Side-chain swaps in an antibody Fv against an Imm1 family immunity protein

The Fv covered a largely strand-and-loop surface of an Imm1 family immunity protein from Archangium sp., taking in a hydrophobic patch, several glutamates and the C-terminal end of the sequence shown. All structures and rankings came from computational prediction, and none from experiment.

Target: MTVVKRLIEECWEGVRNLECVRENPDPLDVAQAIRRLDQRRHTLVALEADSEAHMLVGGGNGDYVISATLDGLTFLNLVTAPVHQRDVKVVVGGQDGLYAPHLIIAQDAALKAALTFTERGQLDPRFRWESR

Starting Fv: VH: DVQLQESGPSLVKPSQTLSLTCSVTGDSITSGAWSWIRKFPGNRLEYMGFVSDRGTASYNPSLKSRISITRDTSKNQYYLDLNSVTTEDTATYYCANLNRGYWGQGTLVTVSA VL: DIVLTQSPATLSVTPGNSVSLSCRASQSVLKFLHWYQQKSHESPRLLIKYASKRMSGIPSRFSGSGSGTDFTLSINSVETEDFGMYFCQQGLVILATFGGGTKLEIK

Co-folded model of the target and the binder:
Amino acid sequence: MTVVKRLIEECWEGVRNLECVRENPDPLDVAQAIRRLDQRRHTLVALEADSEAHMLVGGGNGDYVISATLDGLTFLNLVTAPVHQRDVKVVVGGQDGLYAPHLIIAQDAALKAALTFTERGQLDPRFRWESR
Amino acid sequence: DVQLQESGPSLVKPSQTLSLTCSVTGDSITSGAWSWIRKFPGNRLEYMGFVSDRGTASYNPSLKSRISITRDTSKNQYYLDLNSVTTEDTATYYCANLNRGYWGQGTLVTVSA
Amino acid sequence: DIVLTQSPATLSVTPGNSVSLSCRASQSVLKFLHWYQQKSHESPRLLIKYASKRMSGIPSRFSGSGSGTDFTLSINSVETEDFGMYFCQQGLVILATFGGGTKLEIK
């Protein structure tokens, strides 16, 4: 039984960017949605609990930005030792952003953080989190 | 109660650097993230960027590399530097914590020769 | 990019009447749409978070609805202190964007 009750991602009717909702997603659904991220037609995966807690995974093609809240009041980004030497342009939710290198997360870390949140409703303690 | 107060010059000449200070009382700036937002004549709001609880910053790409947001935790202040200003940077500048809904009173900065 | 379009630009109303203000997003922002009020010479005041969650201390005559791309702020029985600017803001991504605002003025 998982804590996340809704998975939301972009879907497209022609040029219209719509939301598609999957109720009661399993861990495979979550992983597949994150793997679909390409910074073009798929730029955001939202994972919602019934509480105020949610996680947003944006980007794609190897560069991800992860934010989360457990209470709707404190918002955190997953952070890492930087690989990039300059700020990185990443598309999240259809919007270009220029992000500090320590905010740019590799796919395997994004998957691990998202699966921990999906299953347990927790910020994965193996990673560091920074307020935004 | 938490209060945010902007301070700095009200008039800046084109090509100069606009520098503003936000003084925060009632909360530590290390407790969350703190933003700069500006309102142009005509009431358009633009989110400029923020500094995190760890002191790192993220910026609106429309401001490219002209913007720097920094902080001094010993003074409980954070700062905006906007380089190479033009008359199009004339706006009311706000410091804010959007997650908590805290805003300063705003300070009008006019860029004029 | 996520563009928020507010309509109408100006709304004239007699106190006591009810109004609705529209915010439309260029793509889905899910429920992450927030409403602010800004009166002359004051800072913005957060009214509604997450499309419909009224903030503490905000009068019950304010309500919000919508999800995805179409959002509405409703004010039942407008009072004289309600006149001013209203902005929507998307909170979906780290870097927020704001609507162009609706001016609520006395008829």
């Amino acid at each position: 039984m998982t804590v996340v009750k809704r998975l939301i991602e972009e879907c497209w009717e022609g040029v219209r960017n719509l939301e598609c909702v999957r109720e009661n997603p399993d861990p495979l659904d979550v992983a597949q949605a994150i793997r679909r991220l390409d910074q073009r037609r798929h730029t955001l995966v939202a994972l919602e609990a019934d509480s105020e807690a949610h996680m947003l995974v944006g980007g794609g093609n190897g560069d991800y930005v992860i934010s989360a809240t457990l209470d709707g009041l404190t918002f955190l980004n997953l952070v890492t030792a930087p690989v990039h030497q300059r700020d990185v342009k990443v598309v999240v939710g259809g919007q270009d952003g220029l992000y500090a290198p320590h905010l740019i997360i590799a796919q395997d870390a994004a998957l691990k953080a998202a699966l921990t949140f999906t299953e347990r409703g927790q910020l994965d303690p193996r990673f560091r989190w920074e307020s935004r | 109660d938490v209060q945010l107060q902007e301070s700095g010059p009200s008039l800046v000449k084109p090509s100069q650097t606009l520098s503003l200070t936000c003084s925060v009382t009632g909360d530590s700036i290390t407790s969350g993230a703190w933003s700069w937002i500006r309102k142009f004549p005509g009431n358009r709001l633009e989110y400029m960027g923020f500094v995190s609880d760890r002191g790192t910053a993220s910026y609106n790409p429309s401001l490219k590399s002209r913007i720097s947001i920094t902080r001094d935790t010993s003074k409980n202040q954070y700062y905006l530097d906007l380089n190479s200003v033009t008359t199009e940077d004339t706006a009311t500048y706000y410091c804010a914590n959007l997650n908590r809904g805290y805003w300063g009173q705003g300070t009008l900065v006019t860029v004029s020769a | 990019d996520i563009v928020l379009t507010q309509s109408p630009a100006t709304l004239s109303v007699t106190p006591g009447n009810s109004v609705s203000l529209s915010c439309r997003a260029s793509q889905s922002v899910l429920k992450f749409l927030h409403w602010y009020q800004q009166k002359s010479h004051e800072s913005p005041r957060l009214l509604i978070k997450y499309a419909s969650k009224r903030m503490s201390g905000i009068p019950s005559r304010f309500s919000g609805s919508g999800s995805g791309t179409d959002f509405t702020l409703s004010i039942n029985s407008v009072e004289t202190e309600d006149f001013g600017m209203y902005f929507c803001q998307q909170g979906l991504v780290i870097l927020a964007t704001f609507g162009g605002g609706t001016k609520l003025e006395i008829k």

Numbering runs sequentially along each chain. HC and LC mark the antibody's heavy and light chains; residues without either label belong to the target.

HC A57D with LC K53A ranked far worse than the starting design, and no reliable pose emerged. HC Ala57 had only grazed Ala100, whereas LC Lys53 had formed a salt bridge with Glu52. Losing that bridge or adding an acid could have been responsible.

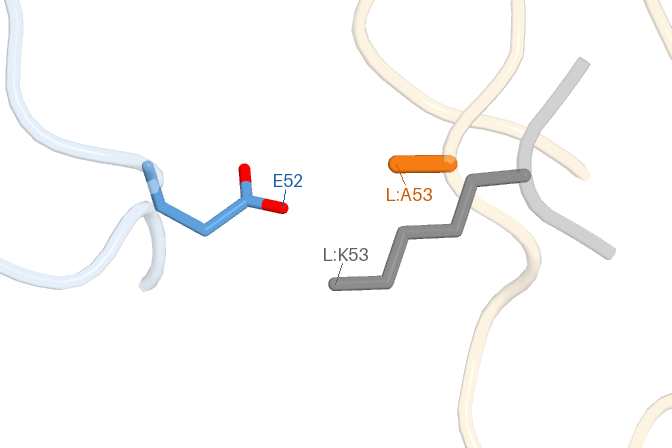
LC K53A beside Glu52, with the old side chain gray, the new one orange and target residues blue. These views use one predicted model apiece and draw its polar contacts as dashes; the text follows the consensus of the predictions, so the two can differ.

HC T56K with LC L95P was also far less likely to bind, by the model, and could not be placed confidently. HC Thr56 had hydrogen-bonded to His102 and Glu130, and the LC Leu95 backbone to Gln95. Lysine may have been too long, and proline lacks a backbone NH.

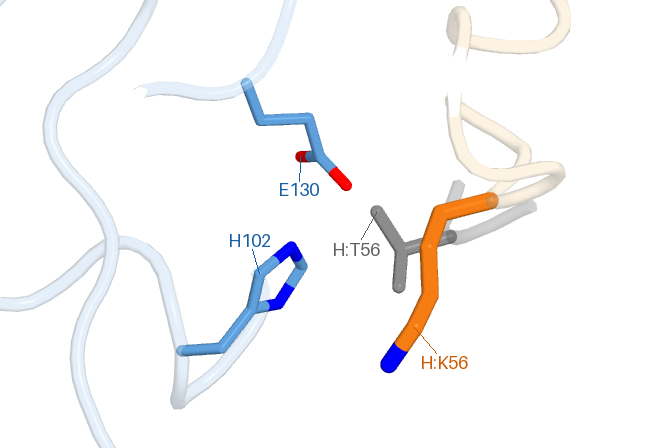
HC T56K with His102 and Glu130.

Pairing LC L92I with LC L95P gave a predicted loss. The isoleucine kept contact with Leu44 and reached Leu56, but the proline gave up the backbone hydrogen bond to Gln95, which may have outweighed the extra packing.

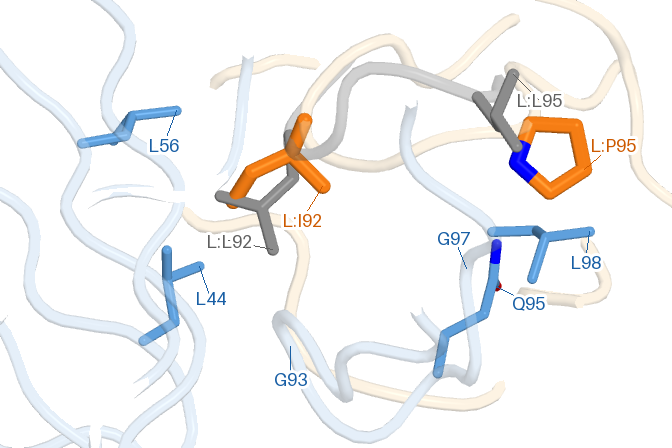
LC L92I and L95P near Leu44, Leu56 and Gln95.

LC F32L with LC Y50P ranked better and became the current lead. The leucine, in CDR-L1, kept contact with His54 and took up packing on Phe75. The proline surrendered the tyrosine's Phe75 contact and its hydrogen bond to the Gly72 backbone, while LC Lys49 shifted onto Leu73. A better fit around Phe75 may have compensated.

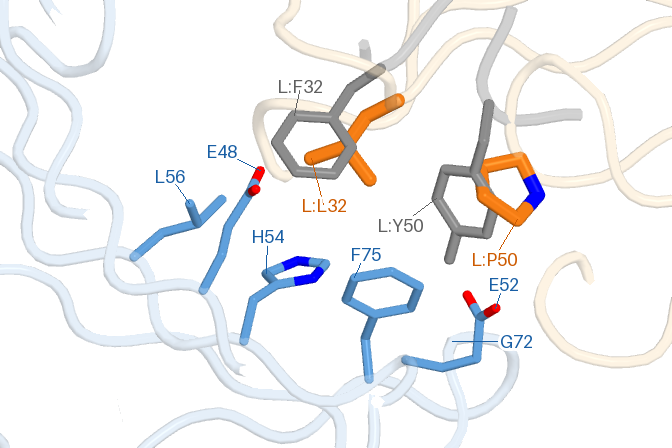
LC F32L and Y50P near His54, Gly72 and Phe75.

HC T56L with LC V93L ranked worse than the current lead. LC Leu93 added Gln95 to the valine's contact with Val92. HC Leu56 still lay against His102 but could not hydrogen-bond to it or to Glu130, suggesting that this position needed a polar group.

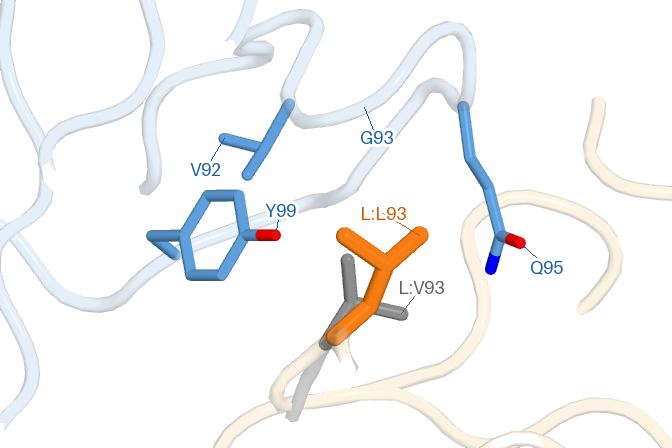
LC V93L near Val92 and Gln95.

HC S58Y with LC G91T produced a predicted gain, and both swaps were kept. Neither original residue had made much contact. The tyrosine reached from CDR-H2 to pack on His102, Leu103 and Glu130, hydrogen-bonding to the histidine and glutamate, while the threonine's backbone bonded to Arg132. Either could have helped by engaging unused surface.

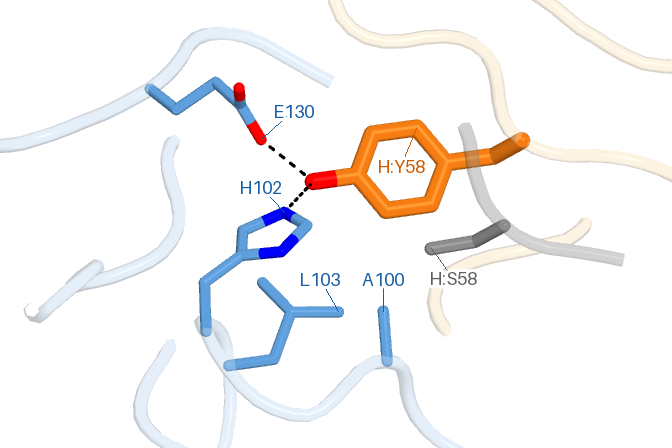
HC S58Y with His102, Leu103 and Glu130.

HC R54Y with HC T56N ranked better again and was carried forward. The arginine had touched Glu130 but sat near the like-charged Arg128; tyrosine removed that potential repulsion and packed along Arg128, Trp129 and Glu130. The asparagine preserved the threonine's hydrogen bond to Glu130 and restored one to His102.

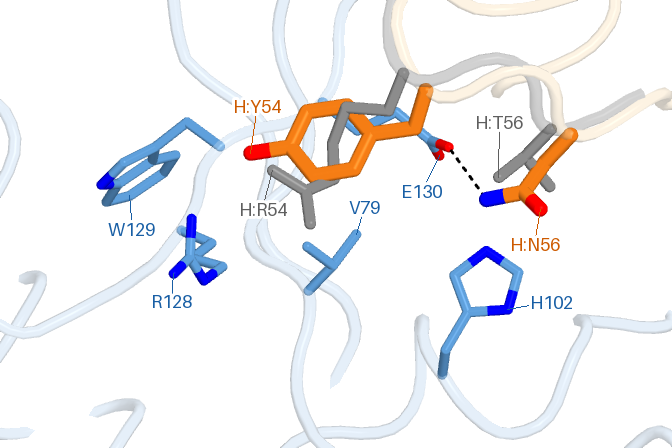
HC R54Y and T56N with His102, Arg128, Trp129 and Glu130.

HC N99S with LC V93L was more likely to bind, by the model, and became the current lead. The serine, in CDR-H3, loosened the asparagine's contact with Leu73 and Thr74. The leucine packed on Val92 and retained a backbone hydrogen bond to Arg132. LC V93L had now appeared in both a loss and a gain, which pointed to HC T56L as the earlier liability.

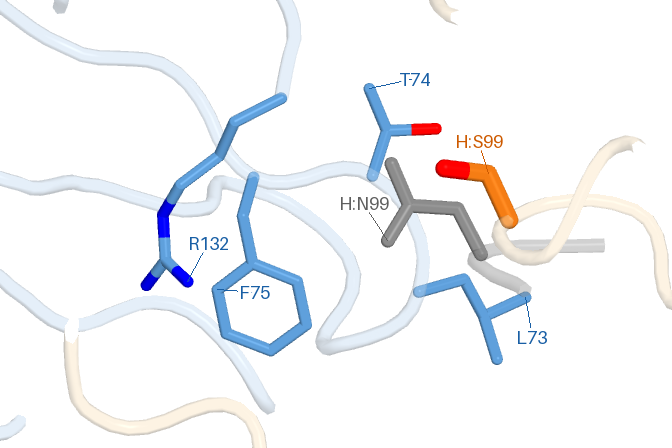
HC N99S near Leu73 and Thr74.

Combining HC G101A, LC P50Y and LC L92F brought another predicted gain, and all were retained. HC position 101 made no lasting target contact before or after. The restored tyrosine packed on Glu52, His54 and Gly72 and hydrogen-bonded to His54, where proline had contributed little. The phenylalanine covered Leu44 as well as Leu56, plausibly filling that hydrophobic patch better. LC Lys31 also gained a salt bridge with Glu48.

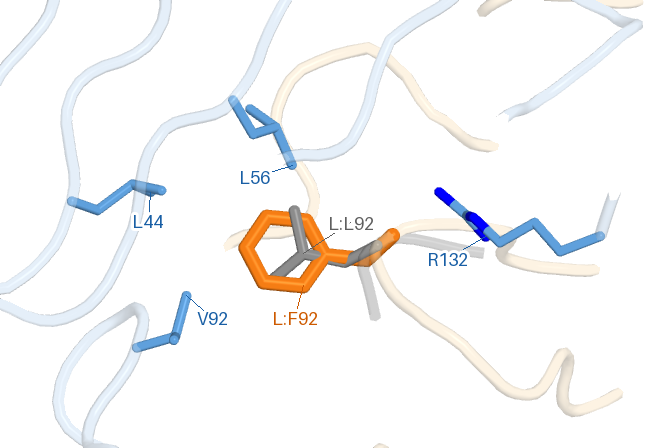
LC L92F with Leu44, Leu56, Val92 and Arg132.

HC F50Y with HC S99N ranked worse. The tyrosine lay against Arg132 as the phenylalanine had, and the asparagine traded Thr74 for Phe75 and a hydrogen bond to the Arg132 backbone. Those contacts did not explain the result, but LC Leu30 lost His54 and LC Lys31 lost Glu48, hinting at a shifted light chain.

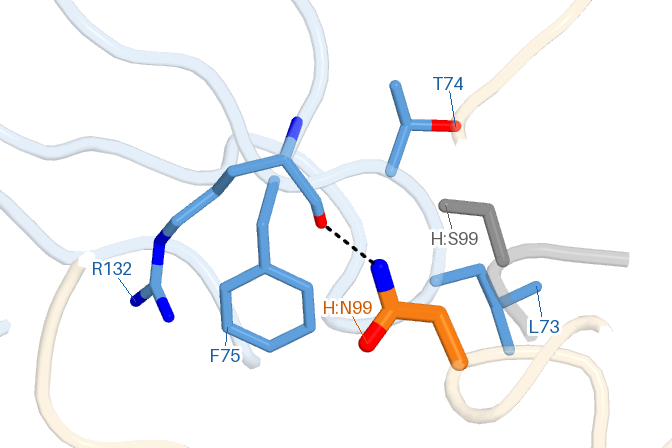
HC S99N near Thr74, Phe75 and Arg132.

HC S99E with LC L93F gave a large predicted loss. The glutamate still touched Thr74, and the phenylalanine reached beyond Val92 to Leu56, Val65 and Ser67. The same CDR-L1 contacts with His54 and Glu48 disappeared, so the added bulk or charge may have disturbed the fit.

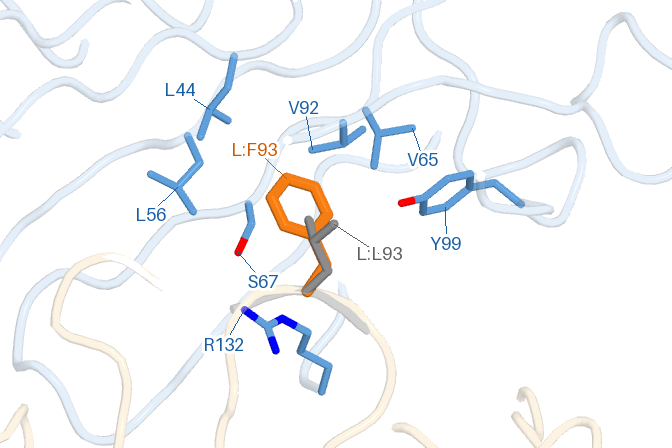
LC L93F among Leu56, Val65, Ser67 and Val92.

HC N56D with HC S99H ranked worse. The aspartate replaced a hydrogen bond to Glu130 with a probably repulsive pairing of acids. The histidine left Thr74 for Leu73, Phe75 and the Arg132 backbone. As in the other variants that enlarged HC Ser99, the Glu48 salt bridge was lost.

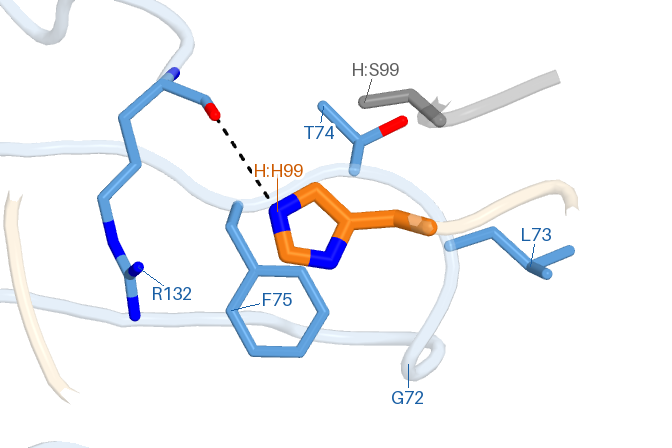
HC S99H near Leu73, Phe75 and Arg132.

The combination of HC S52F, LC K53W and LC I94V ranked far worse and yielded no dependable pose. The serine had hydrogen-bonded to Glu130, the lysine had paired with Glu52, and the isoleucine had packed on Tyr99 and Leu103. Aromatic rings may have suited those acidic sites poorly, though no swap could be singled out.

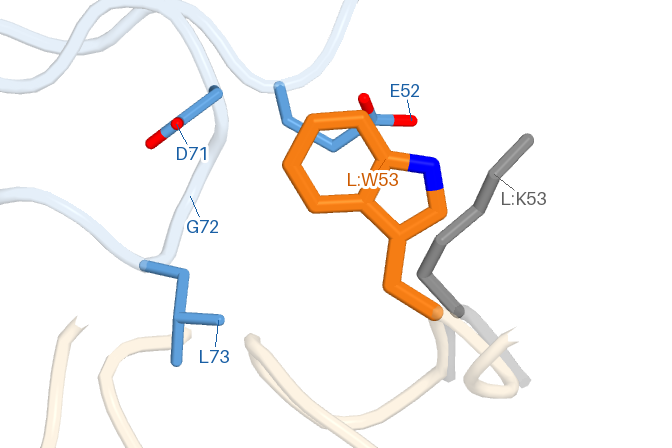
LC K53W, laid onto the earlier design's pose, near Glu52 and Gly72.

HC Y54N with HC Y58A was less likely to bind, by the model. The asparagine hydrogen-bonded to Glu130 but no longer covered Arg128 or Trp129, and the alanine lost the tyrosine's bonds to His102 and Glu130. The smaller side chains apparently left too much of this surface uncovered.

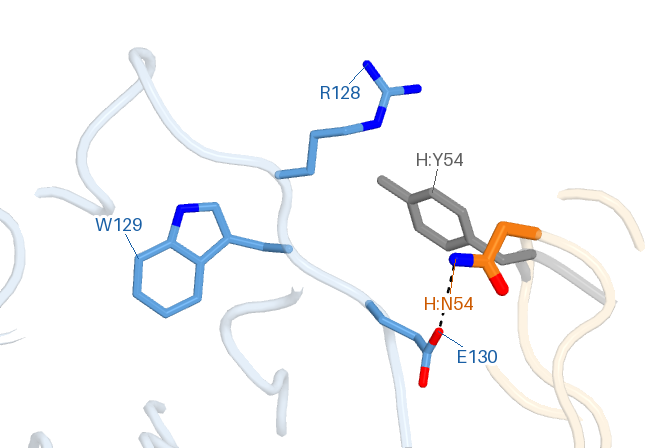
HC Y54N with Arg128, Trp129 and Glu130.

HC F50E with HC Y54Q gave a predicted loss. The glutamate added a salt bridge to the existing Arg132 contact, and the glutamine touched Glu130 and hydrogen-bonded to the Trp129 backbone. These polar gains seemingly did not make up for the aromatic packing removed.

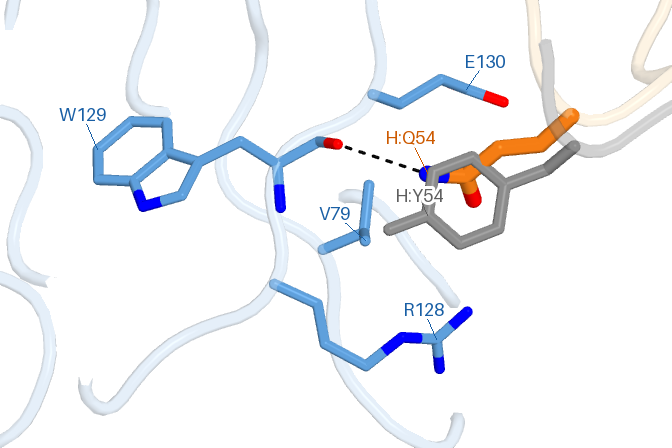
HC Y54Q with Arg128, Trp129 and Glu130.

The best design was therefore the lead established by HC G101A, LC P50Y and LC L92F. It ranked far better than the start and had a confidently predicted interface. It carried HC R54Y, T56N, S58Y, N99S and G101A, and LC F32L, G91T, L92F and V93L, with LC position 50 back at tyrosine.

Best design: VH: DVQLQESGPSLVKPSQTLSLTCSVTGDSITSGAWSWIRKFPGNRLEYMGFVSDYGNAYYNPSLKSRISITRDTSKNQYYLDLNSVTTEDTATYYCANLSRAYWGQGTLVTVSA VL: DIVLTQSPATLSVTPGNSVSLSCRASQSVLKLLHWYQQKSHESPRLLIKYASKRMSGIPSRFSGSGSGTDFTLSINSVETEDFGMYFCQQTFLILATFGGGTKLEIK

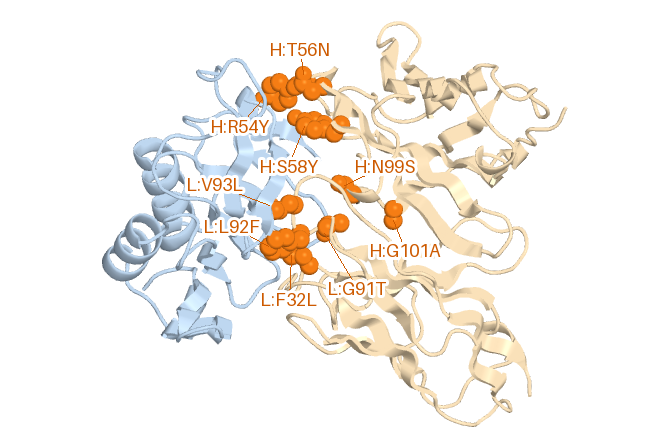
The whole final complex, with the target pale blue, the binder pale orange and side chains that differ from the start as orange spheres.

Swaps were always made together, so individual preferences remained inferences. Around Glu130 and His102, the predictions favored tyrosines at HC positions 54 and 58 and compact, uncharged hydrogen-bonding side chains at HC 52 and 56. Arg132 was held by HC Phe50 and the backbone of LC residues 91 to 93. The hydrophobic surface of Leu44, Leu56, Phe75, Val92 and Tyr99 suited LC Leu32, Phe92, Leu93 and Ile94. LC Tyr50 engaged His54, while LC Lys31 and Lys53 complemented Glu48 and Glu52.

The predictions argued against charged or purely hydrophobic residues at HC 56, anything larger than serine at HC 99, bulky rings at HC 52 or LC 93, and proline at LC 95. They also favored leaving LC Lys53 and the CDR-H2 aromatic residues in place, even where a replacement offered a new hydrogen bond or salt bridge.